# Interface mutations in a nanobody designed against a response regulator

The starting design is a 118-residue nanobody that sits, mainly through CDR1 and CDR2, against a largely helical face of a response regulator transcription factor from a Paceibacterota bacterium. All structures and binding effects described here are computed, not measured.

Target sequence: MKKIMIIEDDKELQEMYKINFELAGYKVFQEMDGLEGISTIVDKKPDVILLDINMPNMDGFEFLKVMKNNTSINIPVIVCSDMSDKKTYDKSIEAGAISFLLKVDYSGKELVEKVDRIIKGIDL

Starting nanobody: QVQLVESGGGLVQAGGSLRLSCAASGSVSRVRLYGWYRQAPGKERELVAAIVVSLDVLYYADSVKGRFTISRDNAKNTVYLQMNSLKPEDTAVYYCAAIDSLTDEQYWGQGTQVTVSS

This is the structural model for those sequences.
């Protein structure tokens, strides 16, 4: 059973993501900000992280920086963001995200399929 | 269960320093996060600093970076907040918090008043 951690402060999106990933057979962990995400990673041991950028406390860029600085943690991070600008994309990839997805481009099912393909090494 | 007891609050002049202590007892081996929060009159409680226990990751709110330092003494199960270069804006009740790794239950101390006079 694949495990996904979803770090996203929007409760409606969290519920939509949870439903779609669970239907696809994932175990879903939900965290409302980057600090909560970082504090649970060692115990929850997700196979992949879906990360929003704009969040309270520790935002997505701060989260990525912590992950990059903690080389003992080797969990792929996929950014899923409302922000389409090149600066956000470049910062995410530079900070170590393996992929950057625009929220507007994916329905819930389409997002699950894209994430699954990324994990399998089929897509970027 | 985790019990938290804060100490070290008080009245200090602007530019001064205070050190807050939070003594933790009970199921402390299960704590994944220690945090210091503060609440000023008429404002929402806000996170000031935190330690992620498993990774020793430190977090600071932008308003306190460079002035406050969070630390932990594992032998004493005590978390500290060293507050330097204090400003009147730092006046608040400061709360220690801990989060259980298994239950996600959040435990709070009683709070300690910090007052910074100009």
């Amino acid at each position: 059973m694949k495990k996904i951690m979803i770090i996203e402060d929007d409760k409606e999106l969290q519920e939509m993501y949870k439903i779609n990933f669970e239907l696809a057979g994932y175990k879903v962990f939900q965290e409302m900000d980057g600090l909560e995400g970082i504090s649970t990673i060692v115990d929850k041991k997700p196979d992949v992280i879906l990360l929003d950028i704009n969040m309270p406390n520790m935002d997505g860029f701060e989260f990525l920086k912590v992950m990059k600085n903690n080389t003992s943690i080797n969990i792929p991070v996929i950014v899923c963001s409302d922000m389409s600008d090149k600066k956000t994309y470049d910062k995410s990839i530079e900070a170590g995200a393996i992929s950057f997805l625009l929220k507007v481009d994916y329905s819930g099912k389409e997002l699950v399929e894209k994430v699954d393909r990324i994990i399998k090494g089929i897509d970027l | 269960q985790v019990q938290l007891v804060e100490s070290g609050g008080g009245l200090v002049q602007a530019g001064g320093s205070l050190r807050l202590s939070c003594a933790a007892s009970g199921s402390v081996s299960r704590v994944r996060l220690y945090g210091w929060y503060r609440q000023a009159p008429g404002k929402e409680r806000e996170l000031v600093a935190a330690i992620v226990v498993s990774l020793d990751v430190l977090y600071y709110a932008d308003s306190v970076k460079g002035r406050f330092t969070i630390s932990r003494d594992n032998a004493k199960n005590t978390v500290y907040l060293q507050m330097n270069s204090l400003k009147p804006e730092d006046t608040a009740v400061y709360y220690c918090a801990a989060i259980d790794s298994l239950t996600d239950e959040q435990y709070w101390g009683q709070g300690t008043q910090v007052t910074v006079s100009s």

Residues are numbered sequentially along each chain, not by an antibody scheme. Nanobody Leu33, Ala50, Val52, Leu55 and Val57 cover a mostly nonpolar patch formed by target Leu35, Ile38, Ser39, Val42, Val66 and Ile73. Nanobody Leu47 and Tyr59 meet the target loop at Asn57, while nanobody Arg32 and Lys65 form salt bridges with target Glu36 and Glu62, respectively.

All mutations are in the nanobody. Each candidate is made from, and compared with, the best design so far, called the parent.

## 1. Val52→Tyr + Leu55→Asn

In CDR2, Val52 rests on target Ile38 and Ser39, and Leu55 on target Val42 and Ile73. The candidate is predicted to bind much more weakly and cannot be placed reliably on the target. Tyrosine may crowd the helix, while asparagine offers a polar amide to nonpolar partners.

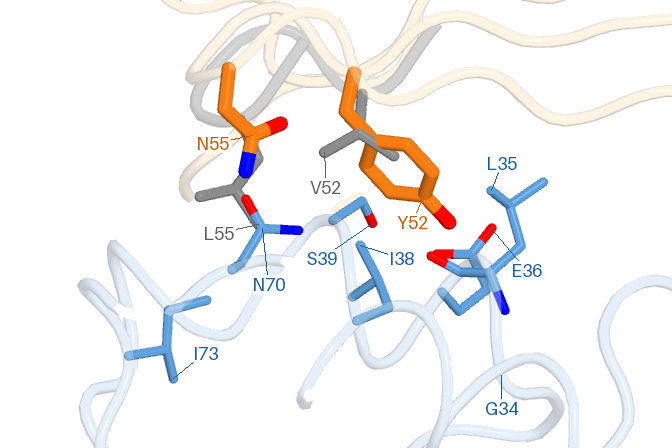
Val52→Tyr + Leu55→Asn overlaid on the parent's pose near target Ile38, Ser39 and Ile73, with old side chains gray, new ones orange and target residues blue. These views use one predicted model apiece and draw its polar contacts as dashes; only those that persist from model to model count as bonds in the text.

## 2. Ala50→Leu + Tyr59→Asn

Both original residues touch target Leu35; Tyr59 also lies against target Asn57 and Met58 and hydrogen-bonds to the Asn57 backbone. Predicted affinity falls sharply. No dependable pose emerges, but leucine may need too much room, and asparagine cannot cover the surface that a ring does.

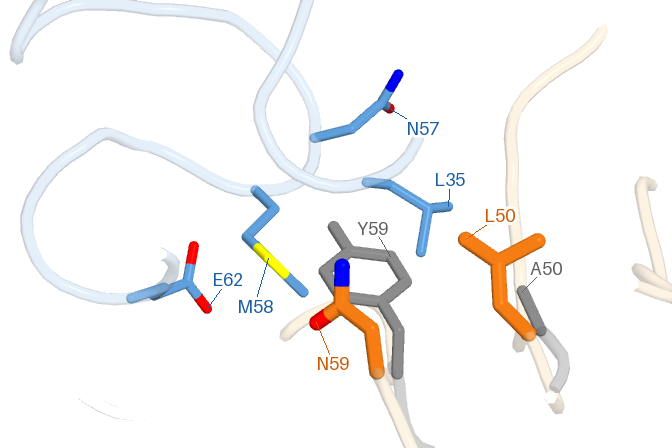
Ala50→Leu + Tyr59→Asn overlaid on the parent's pose near target Leu35, Asn57 and Met58.

## 3. Tyr59→Leu + Ile99→Arg

Tyr59 spans target Leu35, Asn57 and Met58, whereas Ile99 in CDR3 only grazes target Glu36. The pair is predicted to destabilize the complex greatly. The arrangement is uncertain; any attraction between arginine and the glutamate perhaps fails to offset losing the tyrosine.

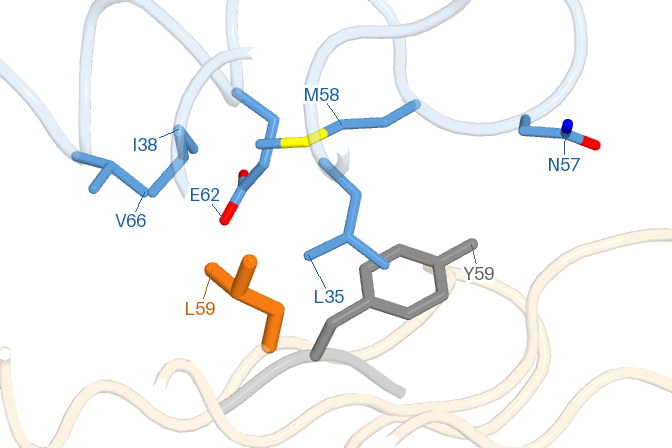
Tyr59→Leu with target Leu35, Asn57 and Met58.

## 4. Val52→Gln + Tyr59→Met

Val52 contacts the target helix at Ile38 and Ser39, and Tyr59 reaches the target's Asn57 loop. Binding is predicted to be far weaker, with no well-defined pose. Flexible side chains may fit these surfaces less snugly than a compact valine and a rigid ring.

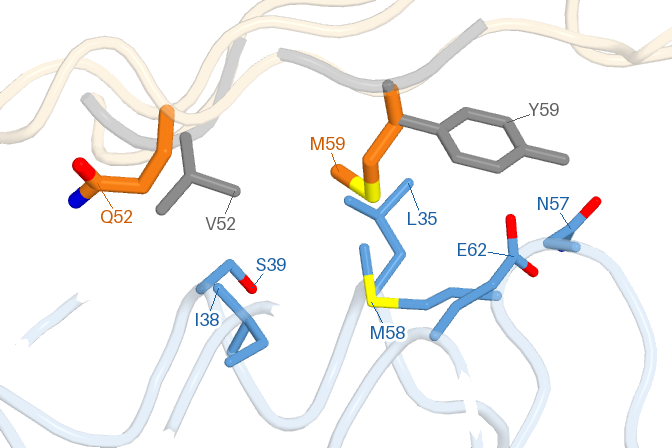
Val52→Gln + Tyr59→Met overlaid on the parent's pose near target Ile38, Ser39 and Asn57.

## 5. Leu33→Tyr + Tyr59→Lys

Leu33 in CDR1 touches target Leu35 and Ser39, sharing the former with Tyr59. Predicted affinity falls steeply. Tyr33 keeps both contacts, and Lys59 retains the backbone hydrogen bond and pairs with target Glu62. However, the ring's packing against target Asn57 and Met58 disappears, as does nanobody Arg32's salt bridge, and these losses may outweigh the new charge pair.

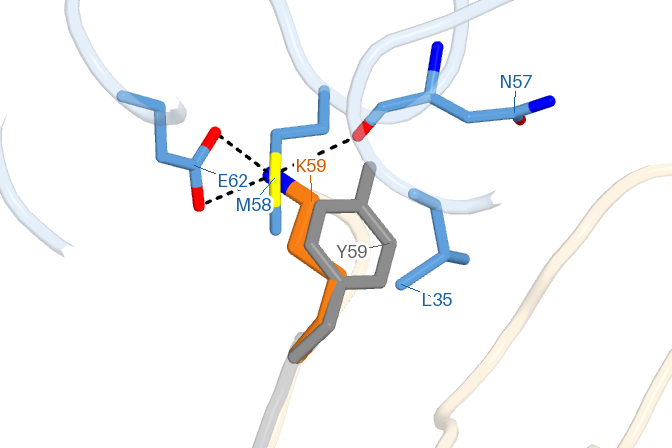
Tyr59→Lys with target Leu35, Asn57, Met58 and Glu62.

## 6. Arg32→Lys + Val52→Ile

Arg32 pairs with target Glu36, hydrogen-bonds to target Ser39 and touches target Thr40; Val52 meets target Ile38 and Ser39. The candidate is predicted to bind far more weakly. Its contacts cannot be assigned, but even one extra carbon at position 52 may be hard to accommodate.

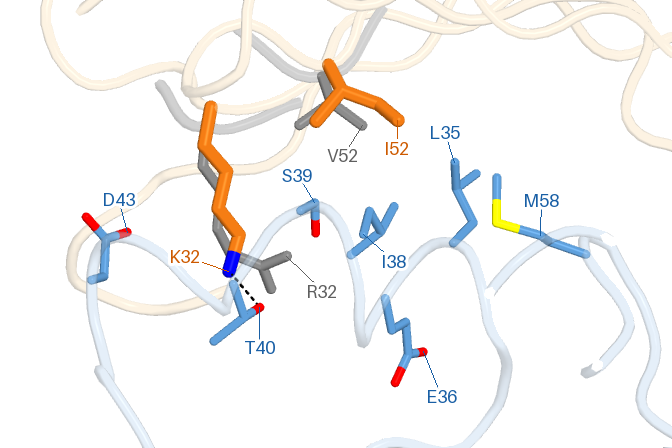
Arg32→Lys + Val52→Ile with target Glu36, Ile38 and Ser39.

## 7. Leu55→Pro + Tyr59→Asp

Leu55 covers target Val42 and Ile73, and Tyr59 covers target Leu35, Asn57 and Met58. These mutations are predicted to destabilize the complex severely, leaving no trustworthy pose. Proline could distort CDR2, and aspartate would bring negative charge near target Glu62.

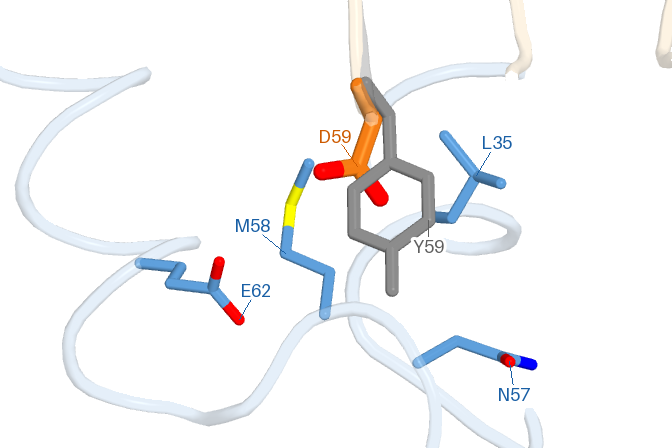
Tyr59→Asp overlaid on the parent's pose near target Leu35, Met58 and Glu62.

## 8. Arg32→Met + Ser101→Glu

Arg32 bridges to target Glu36, and Ser101 in CDR3 brushes target Asp43. A large fall in affinity is predicted. The geometry is unresolved, but removing a positive charge and adding a negative one probably suits this acidic stretch poorly.

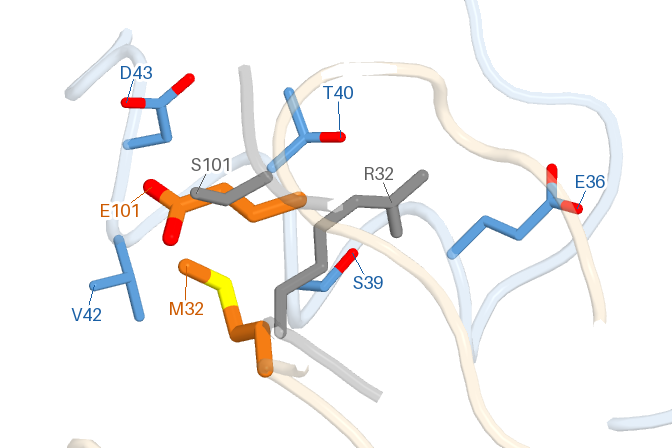
Arg32→Met + Ser101→Glu with target Glu36, Ser39 and Asp43.

## 9. Leu33→Met + Val52→Tyr

Leu33 and Val52 both touch target Ser39, and contact target Leu35 and Ile38, respectively. Predicted binding is much weaker, and no convincing placement is found. Tyr52 also appears in candidate 1, which suggests, without proving, that its bulk is a problem.

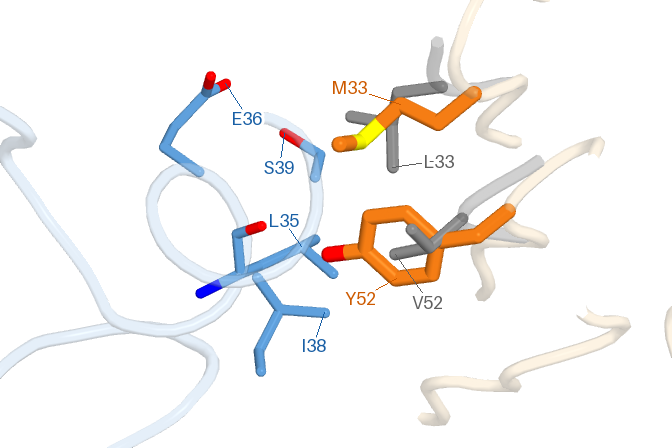
Leu33→Met + Val52→Tyr overlaid on the parent's pose near target Leu35, Ile38 and Ser39.

## 10. Leu33→Val + Tyr59→Asp

Leu33 and Tyr59 both lean on target Leu35. Predicted affinity falls heavily, and the binding mode is unclear. Shortening both side chains, and charging one, plausibly strips this leucine of nonpolar cover.

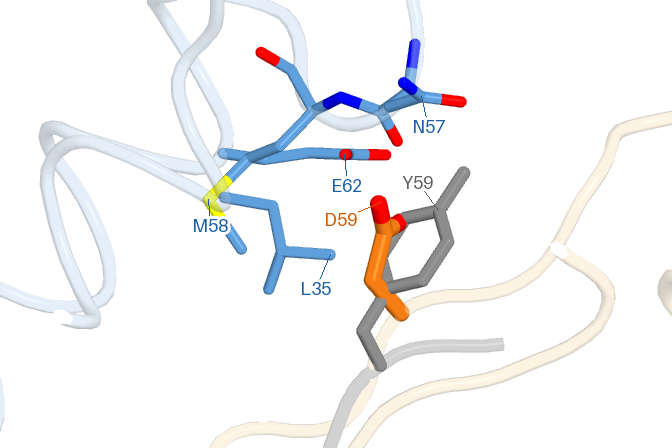
Tyr59→Asp with target Leu35, Asn57, Met58 and Glu62.

## 11. Ala50→Gly + Leu55→Pro

The Ala50 methyl group touches target Leu35, while Leu55 reaches target Val42 and Ile73. Strong destabilization of the complex is predicted, without a reliable pose. Both mutations remove nonpolar surface and alter backbone preferences, so CDR2 may lose its shape.

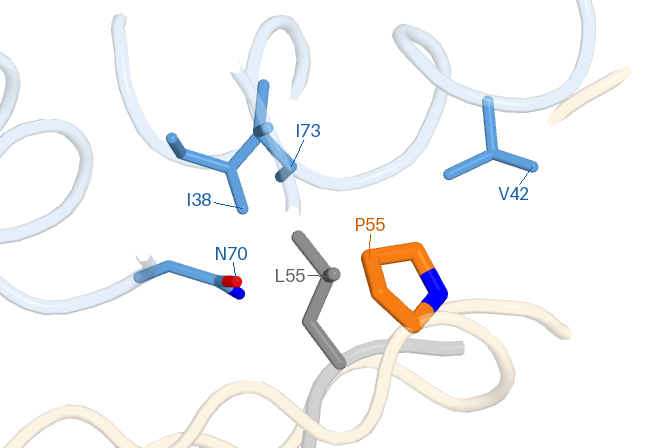
Leu55→Pro with target Ile38, Val42 and Ile73.

## 12. Arg32→Ser + Ser54→Gly

Arg32 engages target Glu36, Ser39 and Thr40, and Ser54 sits against target Val42. The candidate is predicted to bind more weakly. Ser32 hydrogen-bonds to the target Ser39 backbone but forms no salt bridge, and Gly54 makes no lasting contact. Nanobody Ser101 gains a hydrogen bond to target Asp43, while nanobody Asp104 approaches the like-charged target Glu31. The lost Val42 contact or a looser CDR2 may contribute to the decline.

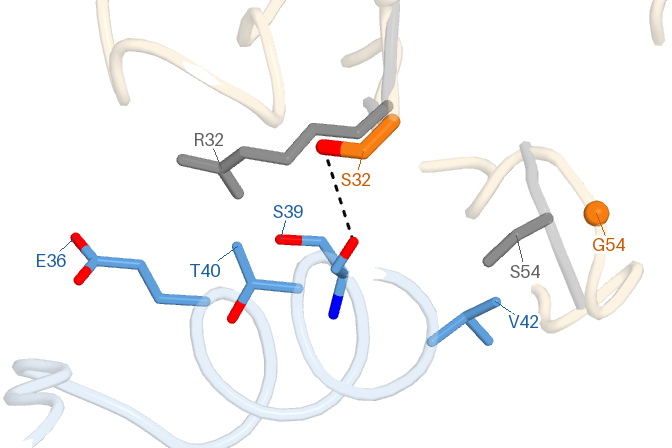
Arg32→Ser + Ser54→Gly with target Glu36, Ser39 and Val42.

## 13. Arg32→Gln + Tyr59→Lys

Arg32 holds target Glu36 and Ser39, and Tyr59 holds the target's Asn57 loop. Predicted affinity falls far below the parent's. The nanobody adopts a different pose, with Gln32 against target Ile93 and Lys59 just reaching target Leu124, suggesting that the original site no longer holds it well.

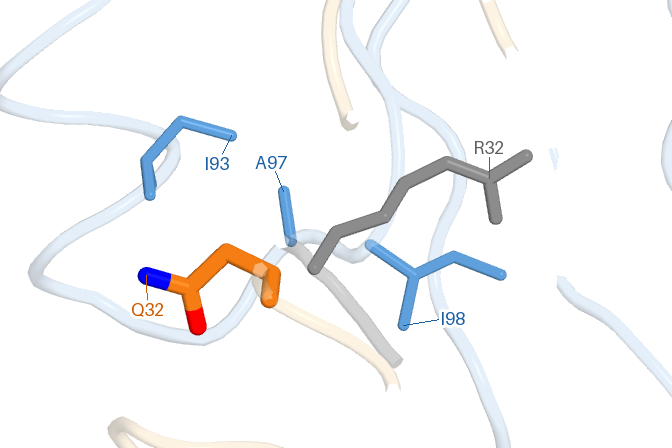
Arg32→Gln near target Ile93, Ala97 and Ile98, with the parent overlaid on the candidate's pose.

## 14. Arg32→His + Val52→Phe

Arg32 and Val52 converge on target Ser39, with the valine also touching target Ile38. This pair is predicted to destabilize the complex greatly. No pose is well supported, but phenylalanine, like tyrosine, may be too large for position 52.

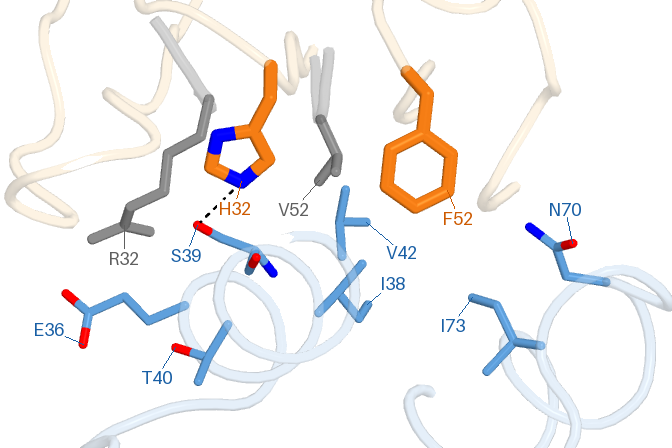
Arg32→His + Val52→Phe with target Glu36, Ile38 and Ser39.

## 15. Arg32→Lys + Ser101→Asn

Arg32 contacts target Glu36, Ser39 and Thr40, while Ser101 skims target Asp43. Weaker binding is predicted. Asn101 hydrogen-bonds to that aspartate, but Lys32 merely touches target Ser39. Keeping the charge does not preserve the salt bridge, perhaps because lysine lacks arginine's reach.

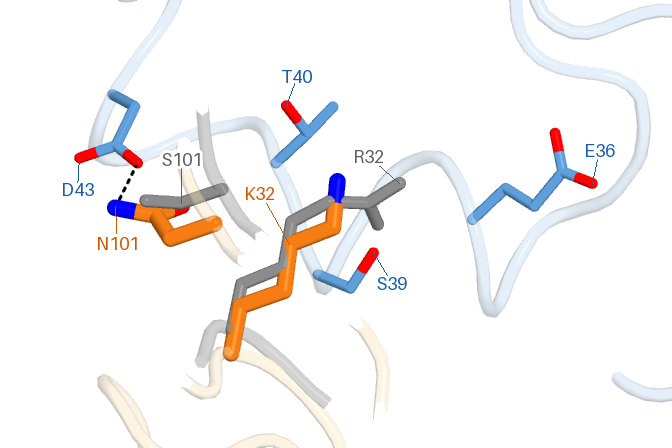
Arg32→Lys + Ser101→Asn with target Glu36, Ser39 and Asp43.

## 16. Arg32→Ala + Leu33→Phe

These CDR1 neighbours together cover target Leu35, Glu36, Ser39 and Thr40. The candidate is predicted to bind much more weakly. Ala32 touches only target Ser39, and Phe33 keeps the leucine's partners. Despite some gains elsewhere, nanobody Ala50 leaves target Leu35 and nanobody Tyr59 leaves target Met58, so the larger ring may wedge the surfaces apart.

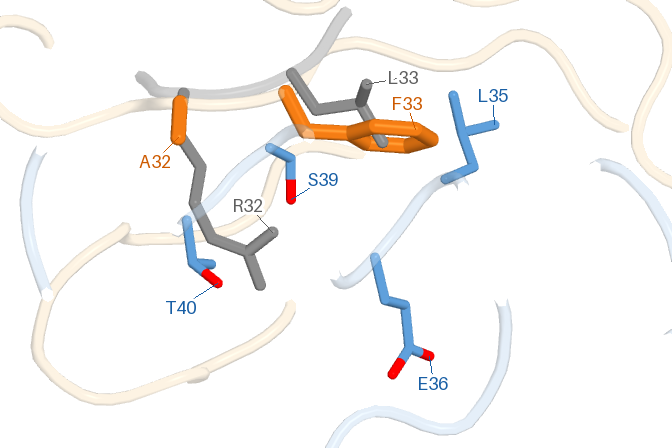
Arg32→Ala + Leu33→Phe with target Leu35, Glu36 and Ser39.

## 17. Arg32→Ser + Ile99→Asn

Arg32 forms the salt bridge to target Glu36, which Ile99 lightly touches. Predicted affinity rises, and this candidate replaces the starting design as the parent.

Ser32 hydrogen-bonds to the target Ser39 backbone and nanobody Ser101 to target Asp43, while Asn99 has no persistent partner. Nanobody Tyr59 loses its hydrogen bond and its contact with target Met58, nanobody Val57 leaves target Ile38, and nanobody Asp104 nears target Glu31. The contacts do not explain the gain, since candidate 12 makes the same new hydrogen bonds. Both carry Ser32, so their difference lies in introducing Asn99, keeping Ser54, or both.

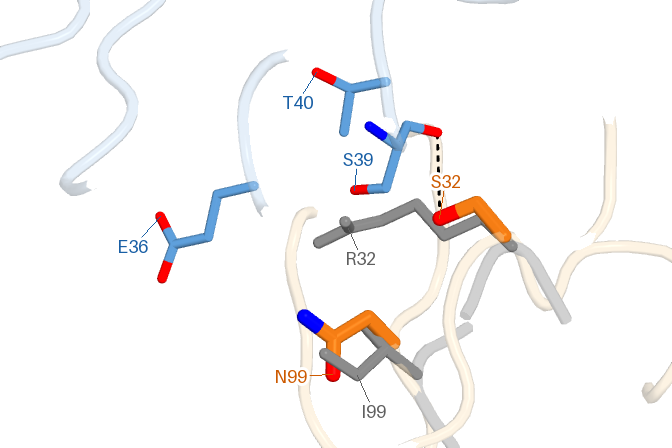
Arg32→Ser + Ile99→Asn with target Glu36, Ser39 and Thr40.

## 18. Ser54→Arg + Ser101→Asn

In the new parent, Ser54 grazes target Val42, and Ser101 hydrogen-bonds to target Asp43. The candidate is predicted to bind more tightly, and both mutations are kept.

Arg54 lies along target Val42 and Asp43 and forms a salt bridge with the latter, which Asn101 touches without a hydrogen bond. Contact with target Ile38 passes from nanobody Val52 to Leu55. Arginine's aliphatic stem and charged tip plausibly suit a valine beside an aspartate, although neither mutation is tested alone.

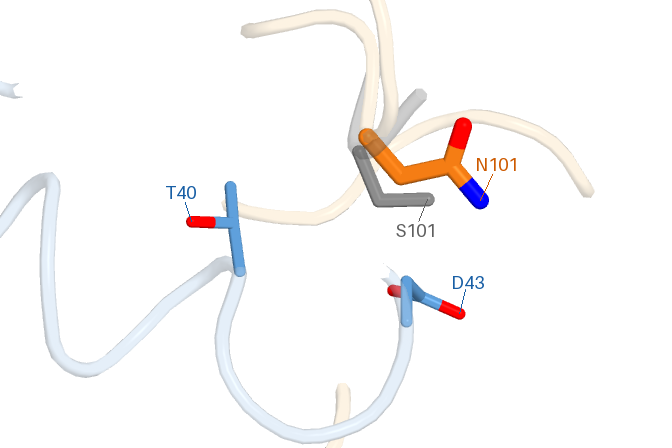
Ser101→Asn with target Thr40 and Asp43.

## The resulting design and what the predictions favor

The best design is candidate 18, carrying Arg32→Ser + Ser54→Arg + Ile99→Asn + Ser101→Asn. It is predicted to bind far more tightly than the start, through a confidently modelled interface.

Final nanobody: QVQLVESGGGLVQAGGSLRLSCAASGSVSRVSLYGWYRQAPGKERELVAAIVVRLDVLYYADSVKGRFTISRDNAKNTVYLQMNSLKPEDTAVYYCAANDNLTDEQYWGQGTQVTVSS

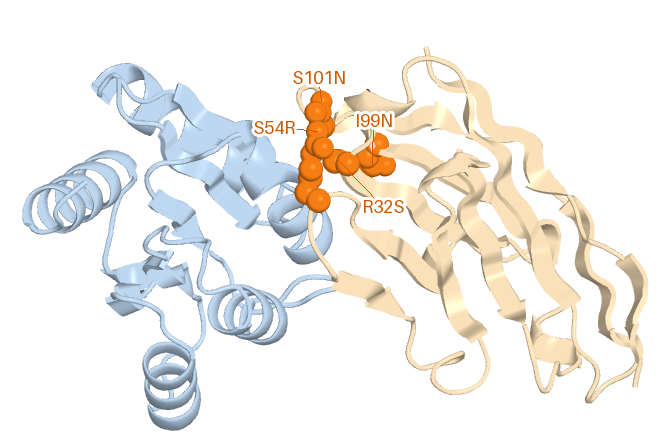
The whole final complex, with the target pale blue, the nanobody pale orange and side chains that differ from the start as orange spheres.

The predictions favor close nonpolar cover of target Leu35, Ile38, Ser39, Val42, Val66 and Ile73. On the nanobody, that means leucines at 33 and 55, small side chains at 50, 52 and 57, and tyrosine at 59. At the rim, they favor surrounding target Asp43 with nanobody Arg54, Asn101 and Leu102. Nanobody Asp104 pairs with target Lys44, though it stays near target Glu31. The salt bridge to target Glu36 is dispensable, at least when nanobody Ser32 accompanies Asn99.

Because mutations come in pairs, the cautions are inferences. Every candidate that enlarges nanobody Val52 or replaces Leu33, Ala50, Leu55 or Tyr59 is predicted to bind much more weakly. The predictions also lean against adding proline or glycine to CDR2, and against placing an acidic side chain opposite target Asp43.